# Fitting a minibinder to a strand edge and a helical surface

An exposed β-strand edge needs backbone hydrogen-bond partners, while a patch of leucines and methionines needs nonpolar cover. This site, on an S-adenosyl-L-homocysteine hydrolase NAD binding domain-containing protein from Opisthokonta, poses both problems side by side. All structures and binding effects described here are computed, not measured.

Target sequence: MAASKPAFKVADIGLAEFGRKEIIIAENEMPGLMAMREKYGPSKPLKGARIAGCLHMTIQTAVLIETLVELGAEVQWSSCNIFSTQDHAAAAIAAAGVPVYAWKGETDEEYEWCIEQVS

Starting 93-residue minibinder: GEFRLIIKENDDGLTIIIEEDEDDEDDEDDKEKRFLLILFILFIIVLRDAKRKKDDEQFKLLKKFAKDIIEEYGKIDPKNAKIMEYKLEKVLQ

The binder's second strand pairs with target residues Arg50 to Cys54 and leads into an acidic loop near target His56. Its first helix lies against target Leu33, Leu64 and Leu71, and its second covers target Met36, Tyr40 and Pro45.

All mutations are in the binder. Each mutant is made from the reference, the best design so far, and compared with it. Mutations carry forward only when predicted binding improves.

## 1. F43Y+D68S

How does predicted binding shift, if at all, with F43Y+D68S? It shifts sharply downward.

In the first helix, binder Phe43 rests against target Pro45, Leu46 and Leu71, and tyrosine loses these contacts. In the second, Ser68 keeps the aspartate's hydrogen bond to target Tyr40 but loses its salt bridge to Lys39. Either loss could be responsible.

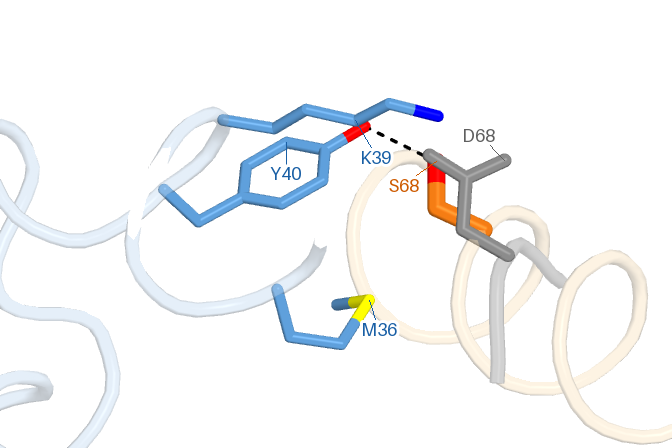
D68S beside target Met36, Lys39 and Tyr40, with the old side chain gray, the new one orange and target residues blue. Only one of the repeated predictions is pictured each time, with dashes for its possible hydrogen bonds; some don't hold up in repeat predictions, and the text doesn't count them.

## 2. L36F+L39Y

Does L36F+L39Y help or hurt? It hurts predicted binding.

Both first-helix residues reach further. Binder Phe36 adds target Gly32 and Met36 to its Leu33 contact, while binder Tyr39 leaves target Leu71 for Leu33, Leu64, Thr67 and Leu68, hydrogen-bonding to the Leu64 backbone. The rings may fit awkwardly despite touching more of the target.

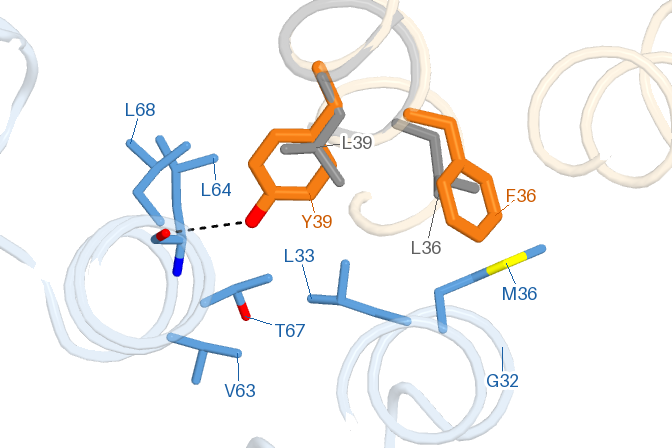
L36F+L39Y among target Leu33, Met36, Leu64 and Leu68.

## 3. E20Q+E32D

Is it true that E20Q+E32D and the reference are predicted to bind about equally? No, the mutant is predicted to bind better, and it becomes the reference.

Binder Gln20 keeps its strand pairing with target Cys54 and adds contact with Cys80. Binder Asp32, like the glutamate, hydrogen-bonds to the backbone of target Gly32 and Leu33. A carboxylate suits such a helix start, where amide groups lack partners, but the gain cannot be assigned to either mutation alone.

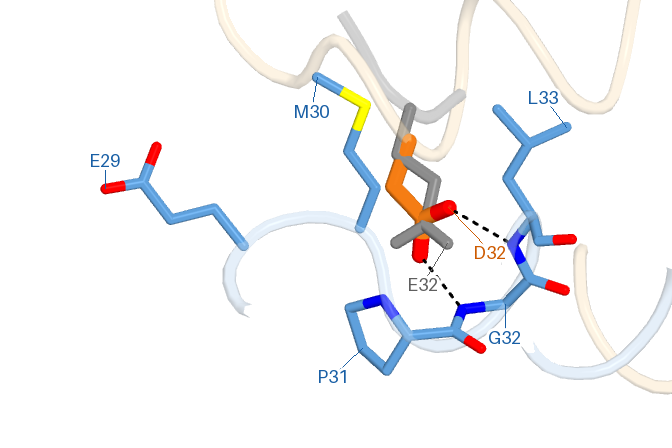
E32D beside target Met30, Pro31, Gly32 and Leu33.

## 4. L14K+T15S+I18V+E72D

Does L14K+T15S+I18V+E72D lose affinity for the target? Yes, a large loss is predicted.

Binder Ile18 pairs with the backbone of target Ala52 and Cys54 and touches Ile51 and Leu55. Valine makes no lasting contact, and the binder shifts position. Binder residues 14 and 15 interact much as before, while Asp72 keeps target Met36 but loses Gly32. Disrupted strand pairing is a plausible cause.

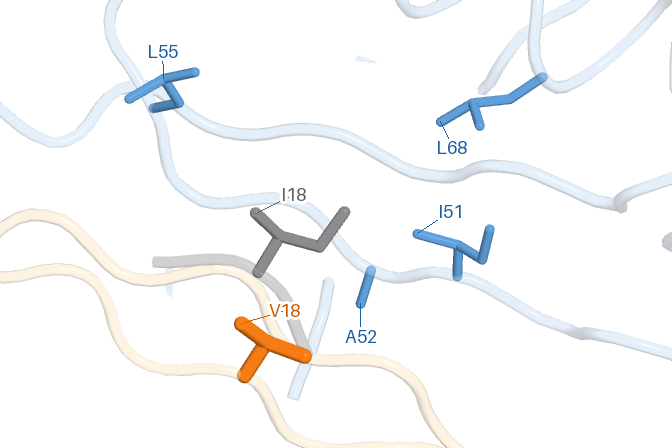
I18V near target Ile51, Ala52, Leu55 and Leu68.

## 5. I18Y+L62T

If we swap in I18Y+L62T, does the binder hold on any differently? Yes, its predicted hold weakens.

Binder Tyr18 preserves the strand's hydrogen bonds but loses isoleucine's packing against target Ile51 and Leu55. In the second helix, Thr62 only grazes target Pro45, which leucine covers. The missing nonpolar contact may explain the decline.

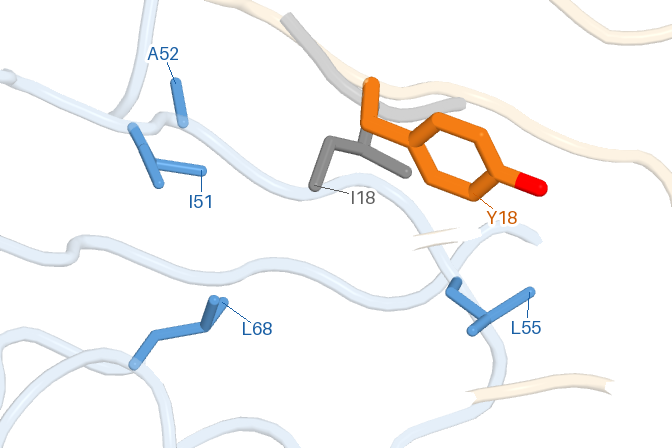
I18Y near target Ile51, Ala52, Leu55 and Leu68.

## 6. D11P+L14V+D26A+K31P

Which way, if any, does D11P+L14V+D26A+K31P shift predicted binding? It shifts upward, and this mutant becomes the reference.

Binder Val14 keeps its backbone bond to target Arg50, extends the pairing to Gly48 and touches Ala49. In the loop, binder Ala26 settles against target His56, where the reference's aspartate has no steady contact. Binder Pro31 retains lysine's contacts with target Met30 and Gln60, and binder Pro11 stays off the interface. The prolines may help by restricting backbone motion, though no mutation is tested alone. Binder Gln20 also gains a hydrogen bond to the target His56 backbone.

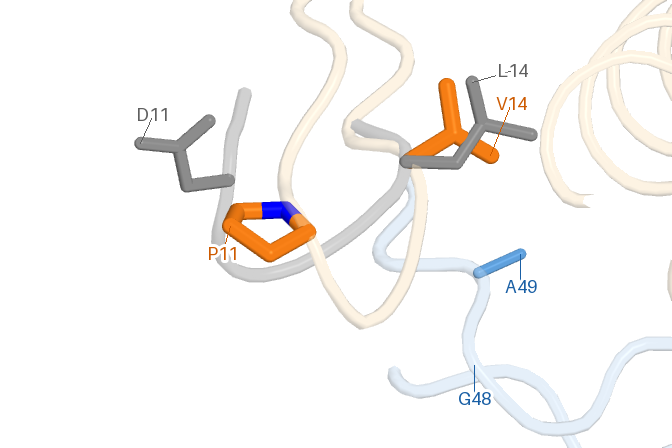
D11P+L14V with target Gly48 and Ala49.

## 7. T15Y+E22V+F35Y+L36H

Does T15Y+E22V+F35Y+L36H help or hurt? It hurts badly in the prediction.

Binder Tyr35 gains a hydrogen bond to target Thr61 but loses Leu33, and binder Val22 lets go of target Asn81. Binder Tyr15 adds target Ala52, yet the nearby pairing with Gly48 disappears. Binder His36 still touches target Gly32. Burying polar groups along the first helix may add to the cost.

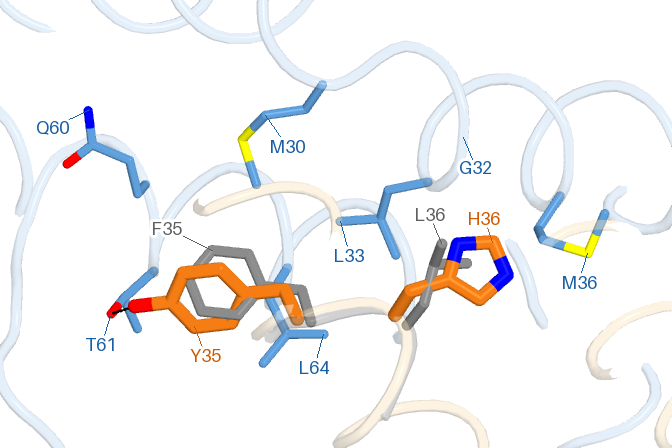
F35Y+L36H among target Gly32, Leu33, Thr61 and Leu64.

## 8. E22P+F35G

Is it true that E22P+F35G binds about as well as the reference? Yes, predicted binding is about equal, so the reference stays.

Binder Pro22 retains the loop's backbone bond to target Asn81. Glycine gives up nearly all of binder Phe35's packing against target Met30, Leu33, Gln60, Thr61 and Leu64. New contacts, including binder Leu36 with target Leu33, may compensate. A residue with many contacts is not necessarily indispensable.

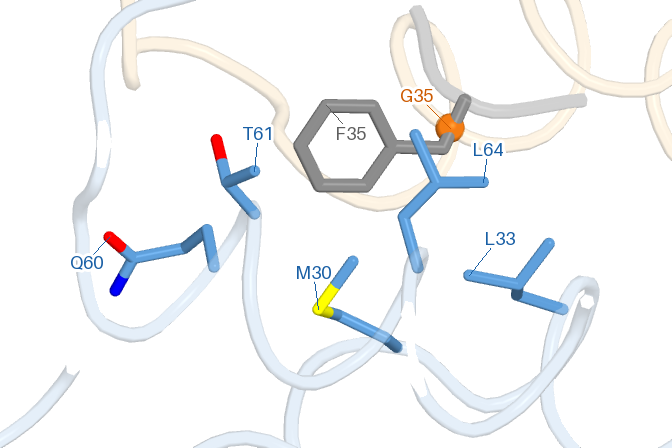
F35G among target Met30, Leu33, Gln60, Thr61 and Leu64.

## 9. E22D+L61K

Does E22D+L61K lose affinity? Yes, predicted affinity is lost.

Binder Asp22 no longer hydrogen-bonds to target Asn81. In the second helix, binder Leu61 sits against target Tyr40, Ser43 and Pro45, whereas lysine merely brushes Ser43. A flexible, charged side chain probably covers that patch poorly, though the loop change may also matter.

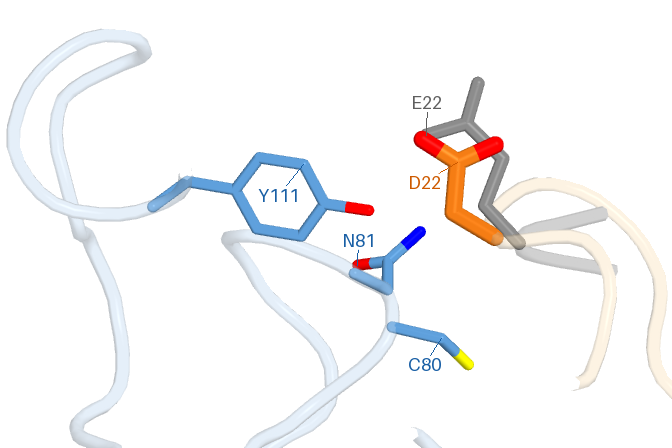
E22D near target Cys80, Asn81 and Tyr111.

## 10. Q20Y+E28L+F35Y+F65Y

With Q20Y+E28L+F35Y+F65Y swapped in, does the binder hold on differently? Yes, its modelled hold is far weaker.

The binder moves on the target. Its Tyr65 loses phenylalanine's contacts with target Met36, Tyr40, Pro45 and Leu71, and its Tyr35 leaves target Gln60, Thr61 and Leu64 to bond with the Gly32 backbone. Binder Tyr20 and Leu28 lose hydrogen bonds to target His56 and Gln60, respectively. The new hydroxyls may be hard to bury in the original arrangement.

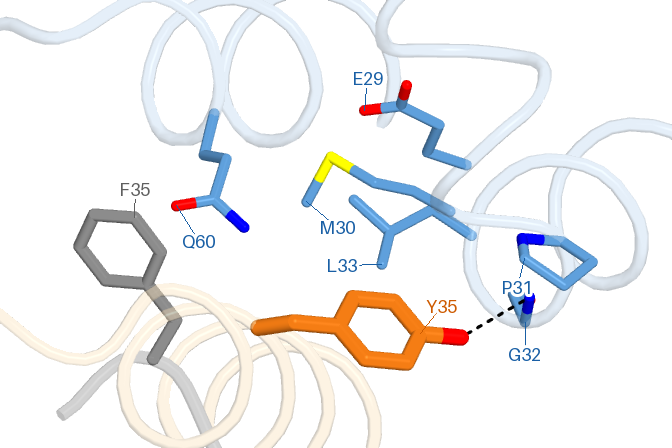
F35Y near target Met30, Gly32, Leu33 and Gln60, with the old binder laid onto the new pose.

## 11. E19K+Q58D+L61Y+L62I

How does computed binding shift, if at all, with E19K+Q58D+L61Y+L62I? It shifts downward.

Binder Gln58 hydrogen-bonds to the backbone of target Pro45 and Lys47. Aspartate, shorter and lacking a side-chain donor, does not. Binder Ile62 and Lys19 draw back from target Pro45 and Cys54, respectively, and binder Tyr61 trades Pro45 for a hydrogen bond to target Ser43. Uncovering that proline may account for the loss.

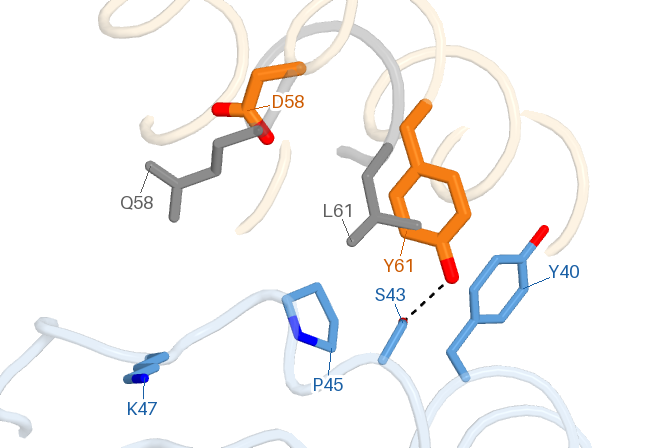
Q58D+L61Y beside target Tyr40, Ser43, Pro45 and Lys47.

## 12. E25F+P31Y

Does E25F+P31Y help or hurt? It is predicted to hurt.

Binder Phe25 leans on target His56, which glutamate only skims, and binder Tyr31 keeps proline's contacts with target Met30 and Gln60. However, binder Ala26 and Asp27 lose target His56 and Gln60, respectively. The added bulk or the missing proline may unsettle the loop.

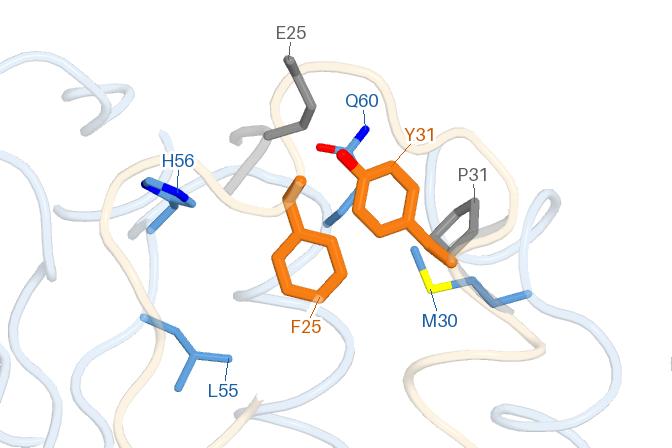
E25F+P31Y with target Met30, Leu55, His56 and Gln60.

## 13. D27Q+F35W

Is it true that D27Q+F35W and the reference bind about equally? Yes, according to the prediction.

Binder Trp35 keeps phenylalanine's partners, adds target Leu55 and hydrogen-bonds to the Gln60 backbone. In the loop, binder Gln27 meets target Gln60 more faintly than aspartate does. There seems to be room for a larger ring, but the pair brings no net benefit.

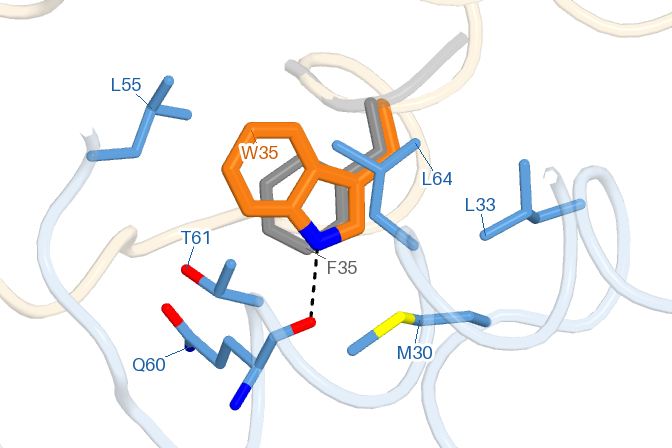
F35W among target Met30, Leu33, Leu55, Gln60 and Leu64.

## 14. E28V+L61M

Does E28V+L61M lose affinity for the target? No, predicted affinity is preserved.

Binder residue 28 bonds to target Gln60 through its own backbone, and valine keeps that bond. Binder Met61 loses target Tyr40 but still covers Ser43 and Pro45. Unlike lysine or tyrosine here, methionine stays on the proline, which may be why it is tolerated.

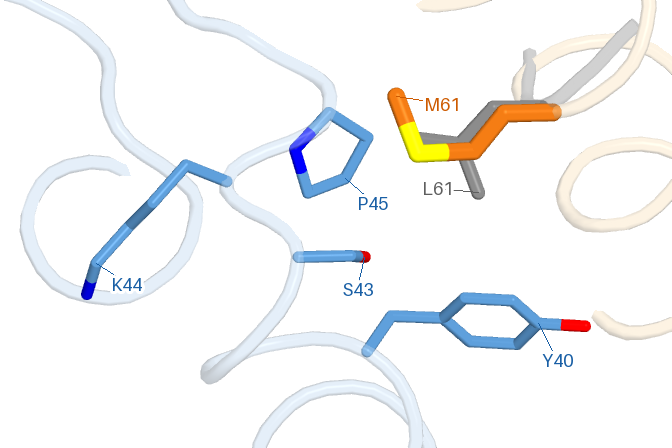
L61M beside target Tyr40, Ser43 and Pro45.

## 15. L39T+K64H

If we swap in L39T+K64H, does the hold change? Not really; the predicted hold is much as before.

In the first helix, binder Thr39 gives up leucine's contacts with target Met36 and Leu71. In the second, binder His64 makes a backbone hydrogen bond to target Tyr40, which lysine scarcely reaches. The changes may offset each other, or both may matter little.

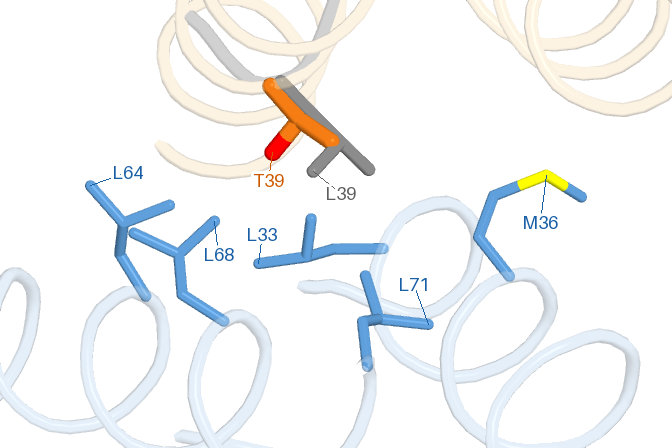
L39T among target Leu33, Met36, Leu64 and Leu71.

## 16. E22L+P31K+F35E+L62M

How does binding shift, if at all, with E22L+P31K+F35E+L62M? The predicted shift is downward.

Binder Lys31 gains a salt bridge to target Glu29, but binder Glu35 puts a charge against target Met30, Leu33 and Leu64. Stripping water from a carboxylate may cost more than leaving the space empty, as glycine does. Binder Leu22 also exchanges target Asn81 for Cys80, while binder Met62 stays on target Pro45.

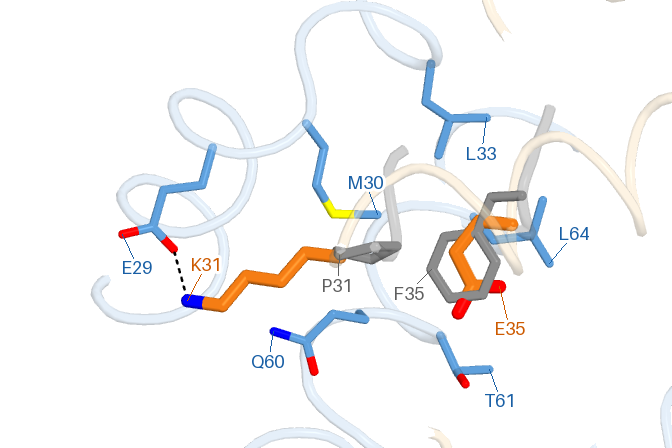
P31K+F35E with target Glu29, Met30, Leu33 and Leu64.

## 17. I18L+F35G+I38T+F43A

Does I18L+F35G+I38T+F43A help or hurt? Neither, in the prediction.

Binder Leu18 preserves both the strand pairing and the contact with target Leu55, and binder Thr38 still meets target Leu64. Binder Gly35 and Ala43 surrender most of the phenylalanines' packing. Binder Leu36 and Leu39 now reach target Leu33, but the contacts do not fully explain this tolerance.

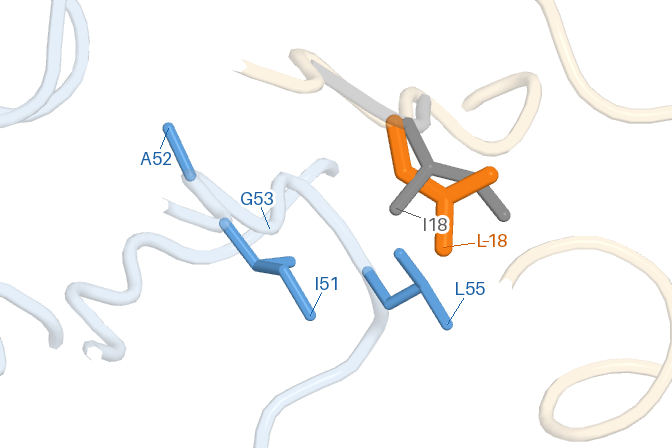
I18L beside target Ile51, Ala52, Gly53 and Leu55.

## 18. T15W+E22S+D32M+F43W

Does T15W+E22S+D32M+F43W lose affinity? Yes, computed affinity falls.

Binder Met32 loses aspartate's hydrogen bonds to target Gly32 and Leu33, and binder Trp43 leaves the patch around target Leu46. These losses may outweigh the spread of binder Trp15 from target Arg50 onto Ile51, Ala52 and Gln76. Binder Ser22 keeps the backbone bond to target Asn81.

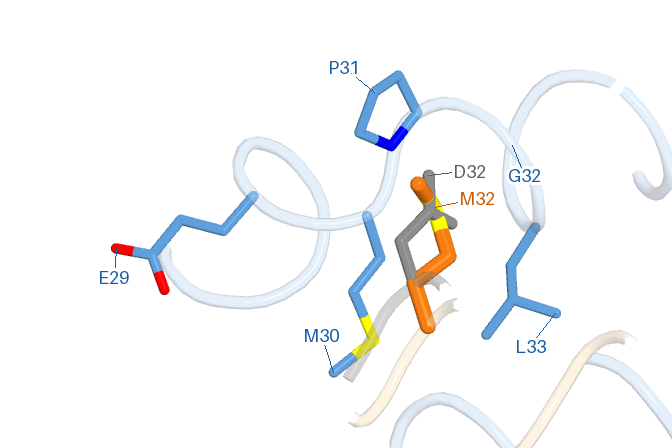
D32M beside target Met30, Pro31, Gly32 and Leu33.

## 19. A26I+L62I

If we swap in A26I+L62I, does the binder hold on any differently? Yes, its predicted hold is far weaker.

Binder Ile26 still touches target His56, and binder Ile62 still touches target Pro45. Elsewhere, binder Glu19, Gln20 and Asp27 lose interactions with target Cys54, His56 and Gln60, respectively. Isoleucine's branching next to the backbone may strain the loop or helix, but the contacts do not explain so large a drop.

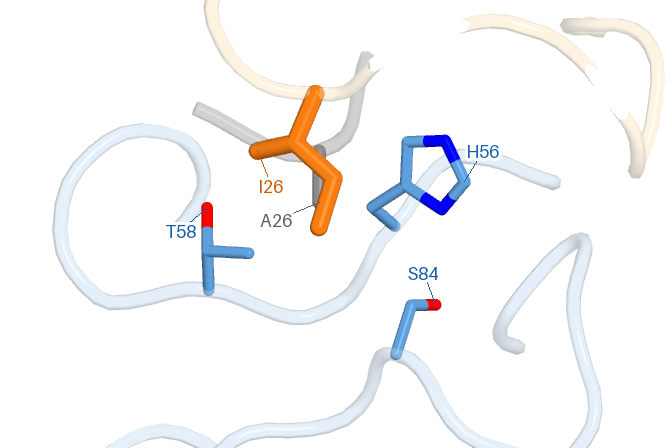
A26I near target His56, Thr58 and Ser84.

## What the target wants from a binder

The best design is mutant 6, which carries D11P+L14V+E20Q+D26A+K31P+E32D and is predicted to bind far better than the start.

Final sequence: GEFRLIIKENPDGVTIIIEQDEDDEADEDDPDKRFLLILFILFIIVLRDAKRKKDDEQFKLLKKFAKDIIEEYGKIDPKNAKIMEYKLEKVLQ

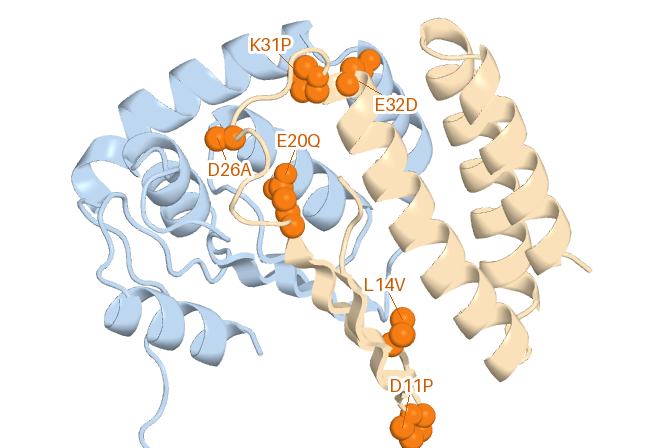
The final complex, with the target pale blue, the binder pale orange and side chains that differ from the start as orange spheres.

Because the mutations come in groups, preferences at single positions are inferences. The predictions favor a strand whose binder residues 14, 16, 18 and 20 pair with the target from Gly48 to Cys54, with valine at 14, isoleucine or leucine at 18 and glutamine at 20. Beyond it, they favor a small binder Ala26, a rigid Pro31 and an Asp32 that caps the target helix at Gly32 and Leu33.

On the binder's second helix, the favored set is Gln58 for backbone hydrogen bonds, leucine or methionine at 61, Leu62 and Phe65 for nonpolar cover around target Pro45, and Asp68 opposite target Lys39. The first helix is more forgiving of smaller side chains at 35, 39 and 43, and accepts tryptophan at 35.

The predictions argue against tyrosine at binder positions 18, 35, 39, 43 and 65, tryptophan at 43, charge at 35 or 61, and β-branched residues at 26 or 62. Above all, they favor keeping the strand paired and the nonpolar surface free of buried polar groups over adding bulk for extra contact.